Interviewer: What is the target?

Designer: Cytosolic triosephosphate isomerase, a glycolytic enzyme, from flowering plants.

Interviewer: The target sequence is: MGRKFFVGGNWKCVISHYAHILFQFVADKVAYALAQGLKVIACVGETLEQRESGSTVEVVAAQTKAIAAKVSDWTNVVLAYEPVWAIGTGKVASPAQAQEVHFELRKWLQANVSPEVAATTRIIYGGSVNGANSKELAGQPDVDGFLVGGASLKPEFIDIIKSAEVKKST

The starting minibinder, 74 residues long, is: RLREAFPGYVVVGRSREPTPDRPGWFVLAREDDDDDDAERTIVLALVDADGDVTAAVFARMTRARALEILAQLN

Computed backbone of the complex, before any changes:
Amino acid sequence: MGRKFFVGGNWKCVISHYAHILFQFVADKVAYALAQGLKVIACVGETLEQRESGSTVEVVAAQTKAIAAKVSDWTNVVLAYEPVWAIGTGKVASPAQAQEVHFELRKWLQANVSPEVAATTRIIYGGSVNGANSKELAGQPDVDGFLVGGASLKPEFIDIIKSAEVKKST
Amino acid sequence: RLREAFPGYVVVGRSREPTPDRPGWFVLAREDDDDDDAERTIVLALVDADGDVTAAVFARMTRARALEILAQLN
């Protein structure tokens, strides 16, 4: 009944029929990949400046709106939150920060697409996930998985994989 | 079950049969992948006692590394 947990690791552009589409002007690329029969990981995320100015939710909602304009069937779409300031920097959103944005994205889907899409679409976290933070992140109600970078090549990846067994709070 | 969820993949390893107290991990590799040392797309699937896939990990790694990870997921 719940959303299946998703982890992508050691990722380039496409893995197992999934196209990883970066959050810049991605809407046409999303439409193209879906038309090719691929599943899509569509990424959204704010810059550090946008987060510091309090614009995070507005920014990620606008990015999601652009994607939604090109998507009719959400069953092949995974939404990924990748804050730009966390990509490759060692900076990590706290579990509460990640949950806040994931909740707002799901709320946006419910209001602007449908309650069914909001309930079923996986929203995954793509900031710097590691063995130390993965269990708390996986416990968040609206974090449905991870995009994992360099940690996927390290022994700590086992802890990240095991976090898929963590039960959600509430 | 796993073949329907992951077309083109075959099971190459499992931790143990799922039970109500503990789900099981399965490693899947592409049907045409017979080189343990080549990096390929690997799926690790978590399966509950009802046979449902509750988690999937997609990553490029060698089959040998995937089986080593599986051994540690017990």
């Amino acid at each position: 009944m719940g959303r299946k947990f998703f982890v992508g690791g050691n990722w380039k552009c496409v893995i197992s029929h999934y196209a990883h589409i970066l959050f810049q002007f991605v809407a046409d690329k999303v439409a193209y990949a879906l038309a090719q029969g691929l599943k899509v990981i569509a990424c959204v995320g704010e810059t550090l400046e946008q987060r510091e100015s309090g614009s995070t939710v507005e920014v990620v909602a606008a990015q999601t709106k652009a994607i939604a304009a090109k998507v009719s069937d959400w069953t092949n779409v995974v939404l990924a939150y990748e804050p730009v300031w966390a990509i490759g920097t060692g900076k990590v959103a706290s579990p509460a920060q990640a949950q806040e944005v994931h909740f707002e994205l799901r709320k946006w889907l419910q209001a602007n697409v449908s309650p069914e899409v909001a309930a079923t679409t996986r929203i995954i976290y793509g900031g710097s996930v590691n063995g130390a933070n993965s269990k708390e992140l996986a416990g968040q109600p609206d974090v449905d998985g991870f995009l994992v970078g360099g940690a996927s090549l390290k022994p700590e990846f086992i802890d990240i994989i095991k976090s898929a067994e963590v039960k959600k709070s509430t | 079950r796993l073949r329907e969820a992951f077309p083109g993949y075959v099971v190459v390893g499992r931790s143990r049969e799922p039970t109500p107290d503990r789900p099981g991990w399965f490693v899947l590799a592409r049907e045409d992948d017979d080189d343990d040392d080549a990096e390929r797309t690997i799926v690790l699937a978590l399966v509950d006692a009802d046979g449902d896939v509750t988690a999937a990990v997609f990553a490029r790694m060698t089959r040998a590394r995937a089986l080593e990870i599986l051994a540690q997921l017990n």

Where do they meet?

Designer: The binder's fourth strand forms backbone hydrogen bonds with target F5, V7 and G9, while its helix lies against a helical patch including target L153, I158 and I161. All structures and outcomes here come from computation, not experiment.

Interviewer: What happens when the binder takes E to S at position 39, A to M at 56 and R to T at 60?

Designer: Originally, E39 grazes target N10, A56 pairs with target F5 and V7, and R60 contacts target N10 and I15. The mutant ranks about level, so the start remains our baseline, the design to beat. M56 adds packing against target K4 and F6, while T60 loses target I15, changes that may offset each other.

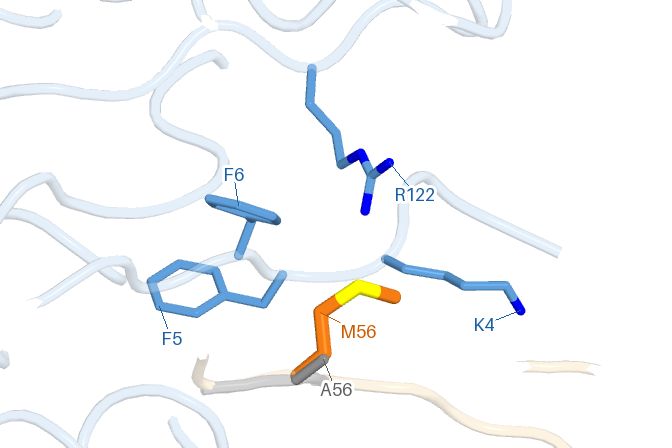
A to M at position 56, old side chain gray and new orange, with target K4, F5, F6 and R122 in blue. The close-ups each come from a single predicted structure, whose polar contacts are dashed; a bond that most other predictions lack is treated as absent in the text.

Interviewer: And E to Q at position 39, V to T at 57 and R to I at 65?

Designer: Besides E39's light contact, V57 nestles against target V7, F157 and I161, and R65 hydrogen-bonds to the backbone of target S152 and K154. This mutant ranks far lower, with no reliable placement. Burying a hydroxyl and removing those bonds could both hurt.

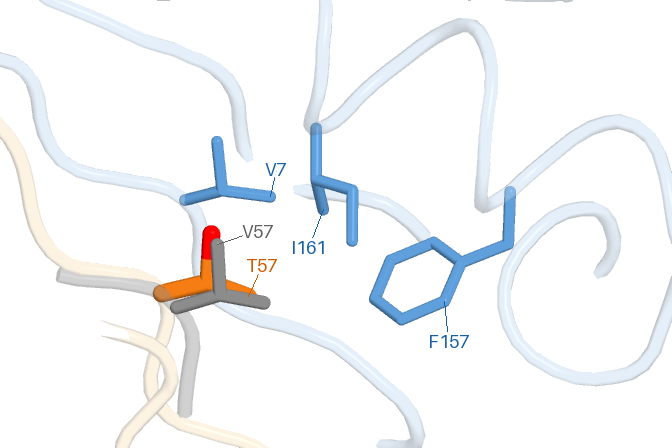
V to T at position 57, beside target V7, F157 and I161.

Interviewer: What about A to L at position 55, A to F at 59 and R to W at 60?

Designer: Along the strand, A55 touches target F5, A59 target G9 and F157, and R60 target N10 and I15. The predicted loss is large, and the complex's arrangement is uncertain. Bulkier side chains may crowd the paired strands.

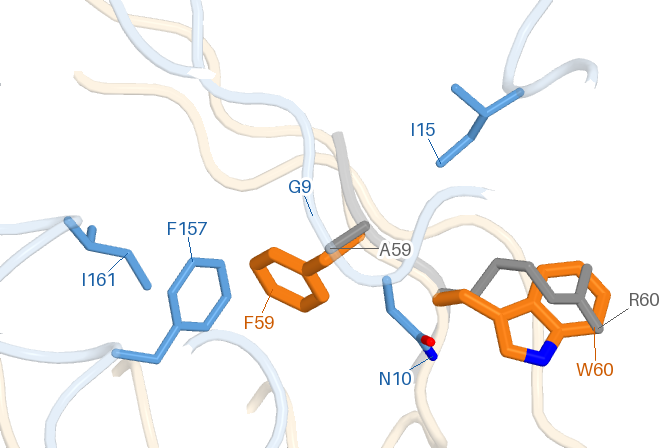
R to W at position 60 and A to F at 59, overlaid on the baseline pose near target G9, N10, I15 and F157.

Interviewer: And I to A at position 69 alone?

Designer: I69, in the helix, rests on target I158. The mutant is predicted to bind more weakly. Alanine hardly reaches that residue, and binder R65 loses contact with target L153 and K154, suggesting that the larger hydrophobic side chain steadies the helix.

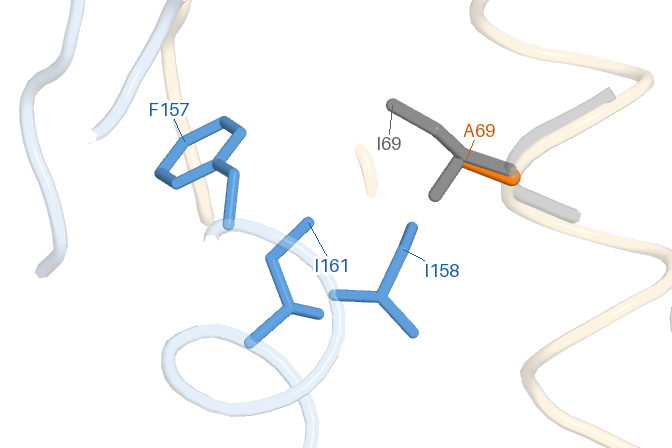
I to A at position 69, facing target F157, I158 and I161.

Interviewer: How does D to E at position 52 fare?

Designer: D52 sits in a loop without lasting target contact. The ranking hardly moves, so aspartate stays. Glutamate also makes no steady contact, which probably explains it, although binder R60 gains a backbone bond to target G9.

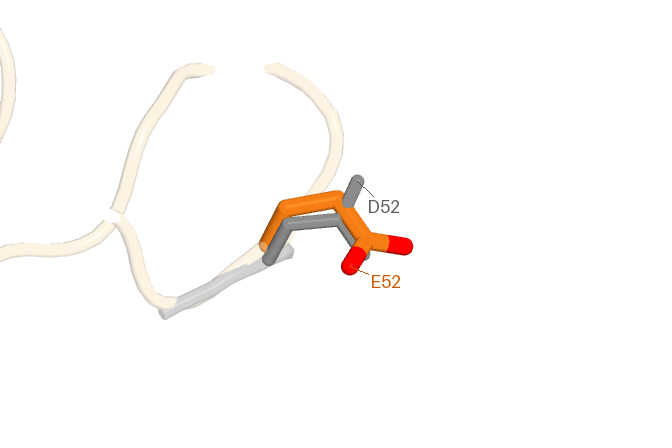
D to E at position 52, with no target residue nearby.

Interviewer: What about R to M at position 60, R to E at 65 and L to I at 73?

Designer: R60 meets target N10 and I15, R65 holds target S152 through K154, and L73 covers target I161 and K162. The mutant ranks far worse and has no dependable docking position. Glutamate cannot donate arginine's hydrogen bonds, a plausible cause, though the other replacements may contribute.

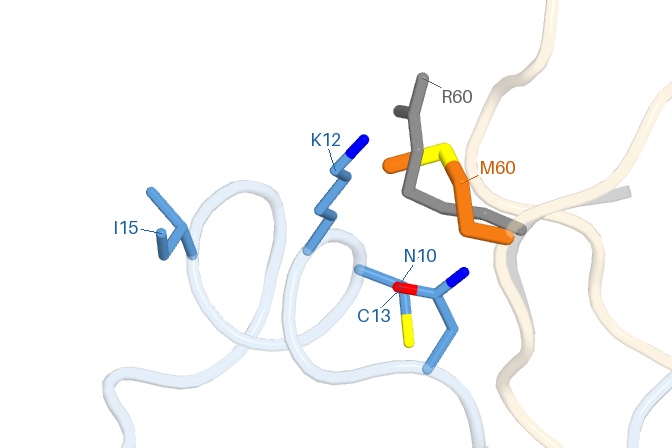
R to M at position 60, near target N10, K12, C13 and I15.

Interviewer: And A to T at position 56, V to N at 57 and L to I at 73?

Designer: A56 pairs with the target strand, while V57 and L73 both press against target I161. Binding is predicted to be much weaker, and the binder's placement is unclear. As with threonine, a polar side chain at 57 may suit its hydrophobic surroundings poorly, but neither mutant isolates that effect.

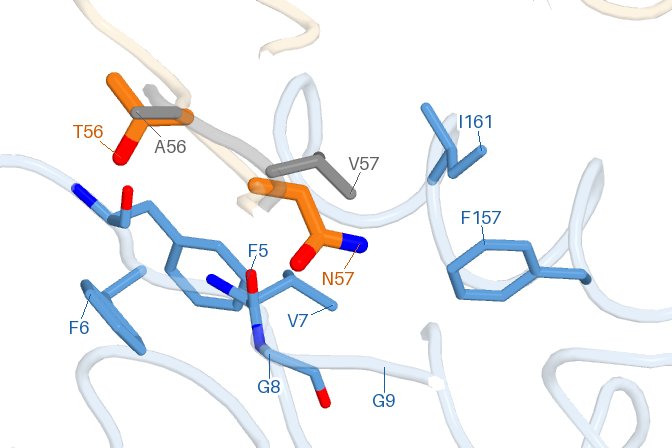
A to T at position 56 and V to N at 57, overlaid on the baseline pose beside target F5 through G9, F157 and I161.

Interviewer: And A to E at position 56?

Designer: A56 holds target F5 and V7 through its backbone. This mutant is predicted to bind more tightly and becomes the baseline. Glutamate keeps those bonds, lies against target F6 and forms salt bridges with target K4 and R122. Methionine's similar packing brings no gain in its mixed mutant, so the negative charge probably matters.

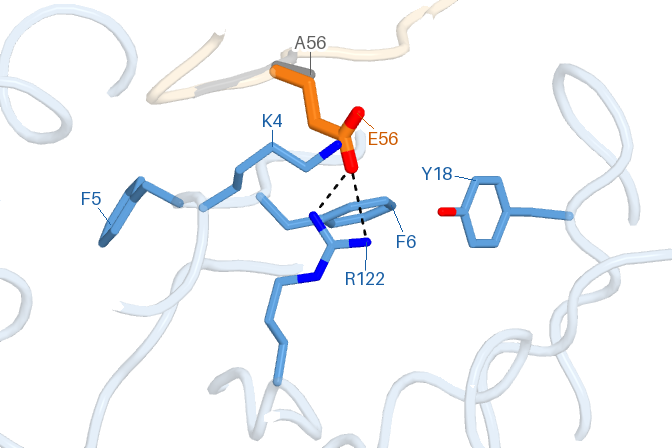
A to E at position 56, among target K4, F5, F6, Y18 and R122.

Interviewer: What of A to E at position 38?

Designer: A38 is a loop residue with no stable target partner. The rank is essentially unchanged, so alanine stays. This glutamate finds nothing on the target to pair with, presumably leaving its charge idle.

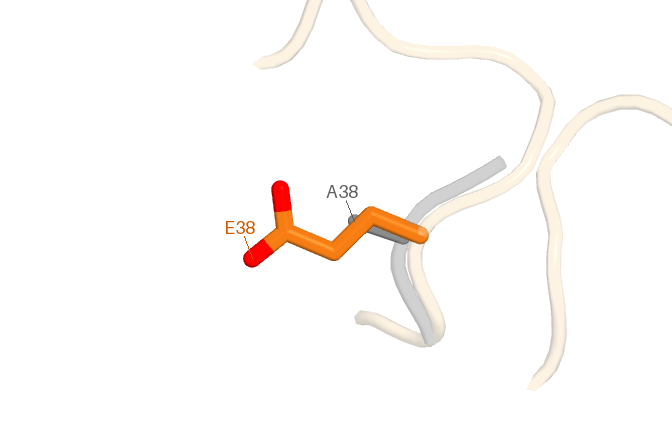
A to E at position 38, with no target residue in range.

Interviewer: And D to P at position 36?

Designer: D36 likewise has no persistent target contact. The result is a near tie, and the baseline stands. Proline gains no partner either; binder F58 loses its packing against target I15 and S16 at no apparent cost.

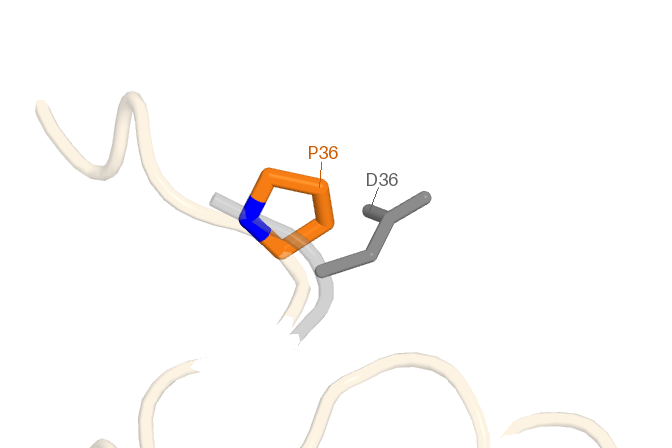
D to P at position 36, with no target residue close enough to show.

Interviewer: What about G to A at position 24, T to L at 54 and F to W at 58?

Designer: G24 has no regular target contact, T54 pairs with target F5, and F58 touches target F6, I15, S16 and Y18. The mutant ranks higher, and all three replacements join the baseline. Backbone pairing persists, but W58 packs only against target F6, A24 adds no contact, and E56 loses its bridge to target K4. These contacts don't explain the gain, and no single replacement can take credit.

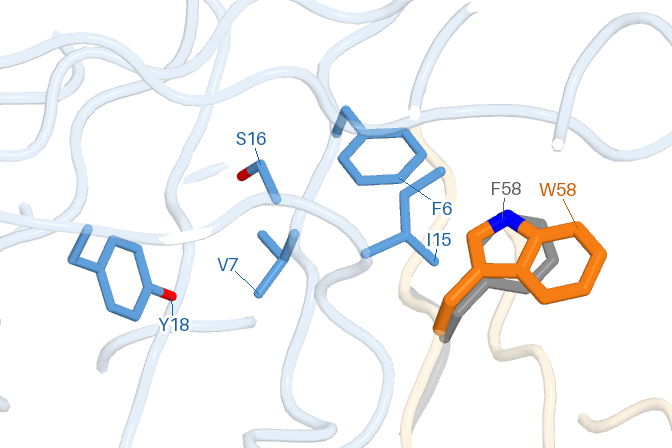
F to W at position 58, near target F6, V7, I15, S16 and Y18.

Interviewer: And L to Y at position 46, D to P at 52 and L to F at 54?

Designer: L46 brushes target E165, D52 has no steady target partner, and L54 pairs with target F5. Together the replacements give a predicted loss. Y46 leans on target E165 and F54 keeps the pairing, so the contacts offer no clear cause. Proline might strain the loop.

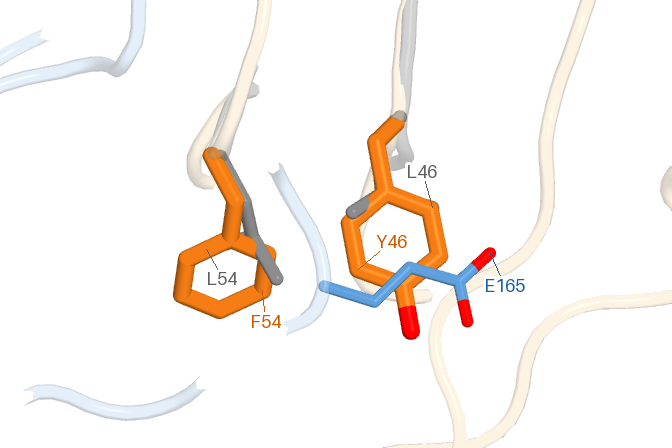
L to F at position 54 and L to Y at 46, with target E165.

Interviewer: How about E to N at position 56, R to A at 65 and L to V at 73?

Designer: E56 bridges to target R122 and touches target F6, R65 holds target S152 through K154, and L73 rests on target I161 and K162. This mutant ranks far lower. N56 keeps only its backbone bonds and A65 merely skims target L153, although V73 keeps leucine's partners and adds target I158. The missing salt bridge and hydrogen bonds are likely causes.

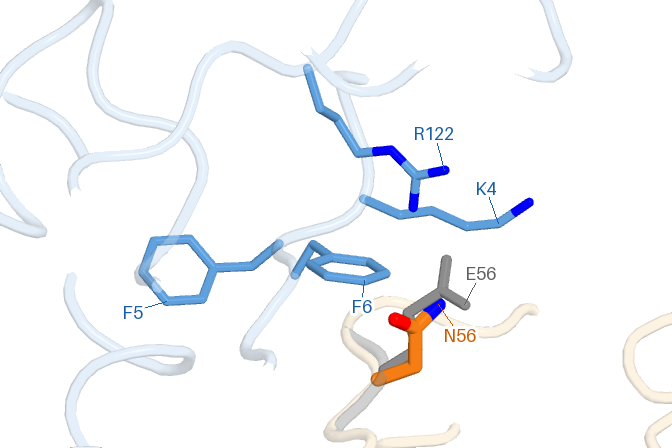
E to N at position 56, beside target K4, F5, F6 and R122.

Interviewer: And L to M at position 46, E to D at 56 and M to S at 61?

Designer: L46 and M61 lightly touch target E165 and F157, respectively, while E56 engages target F6 and R122. The mutant ranks worse. M46 reaches target A164 and E165, and D56 keeps the salt bridge but loses target F6. S61 has no lasting partner, and binder A59 and R65 also shed contacts. Thinner packing at these positions may be responsible.

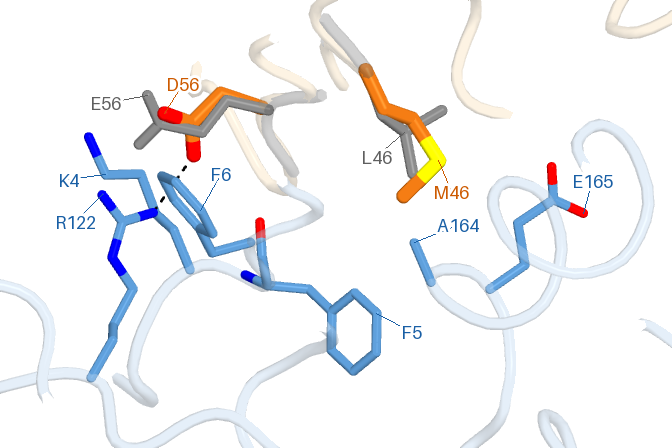
E to D at position 56 and L to M at 46, with target K4, F6, R122, A164 and E165.

Interviewer: What about V to A at position 53, R to E at 60 and R to P at 65?

Designer: V53, in a loop, lies against target K4, R60 now only grazes target G9 and N10, and R65 holds target S152 through K154. The result is a predicted loss. E60 gains a salt bridge with target K12, but A53 scarcely reaches target K4, P65 has no stable contact, and binder A59 loses its packing. Those losses probably outweigh the bridge, and proline may also disturb the helix.

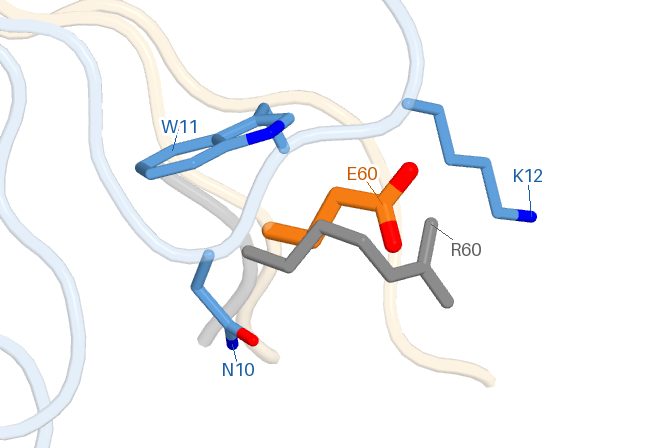
R to E at position 60, near target N10, W11 and K12.

Interviewer: Which design comes out best overall?

Designer: The one carrying G to A at position 24, T to L at 54, A to E at 56 and F to W at 58. It ranks higher than the start, with a confidently predicted interface. Its sequence is: RLREAFPGYVVVGRSREPTPDRPAWFVLAREDDDDDDAERTIVLALVDADGDVLAEVWARMTRARALEILAQLN

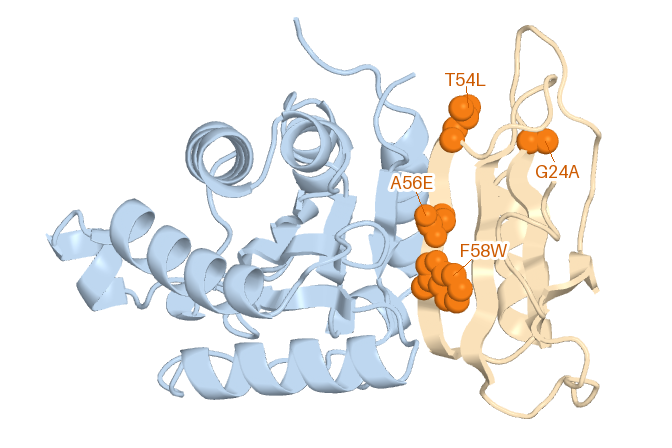
The final complex, target pale blue and binder pale orange, with side chains that differ from the start as orange spheres.

Interviewer: So what does this target want from a binder?

Designer: The predictions favor a strand whose positions 54, 56 and 58 pair with target F5, V7 and G9. Glutamate at 56 is the clearest gain, combining a salt bridge to target R122 with packing against target F6. L54 and W58 are supported only as a group with A24. The favored design keeps small residues at 55 and 59, hydrophobic side chains at 25, 57, 69 and 73 against the target's helical patch, and arginine at 65 to bond with the target backbone.

The predictions argue against shrinking 69 to alanine. Polar residues at 57, bulk at 55 and 59, and replacing R65 also look unfavorable, though that evidence comes only from mutants with several replacements.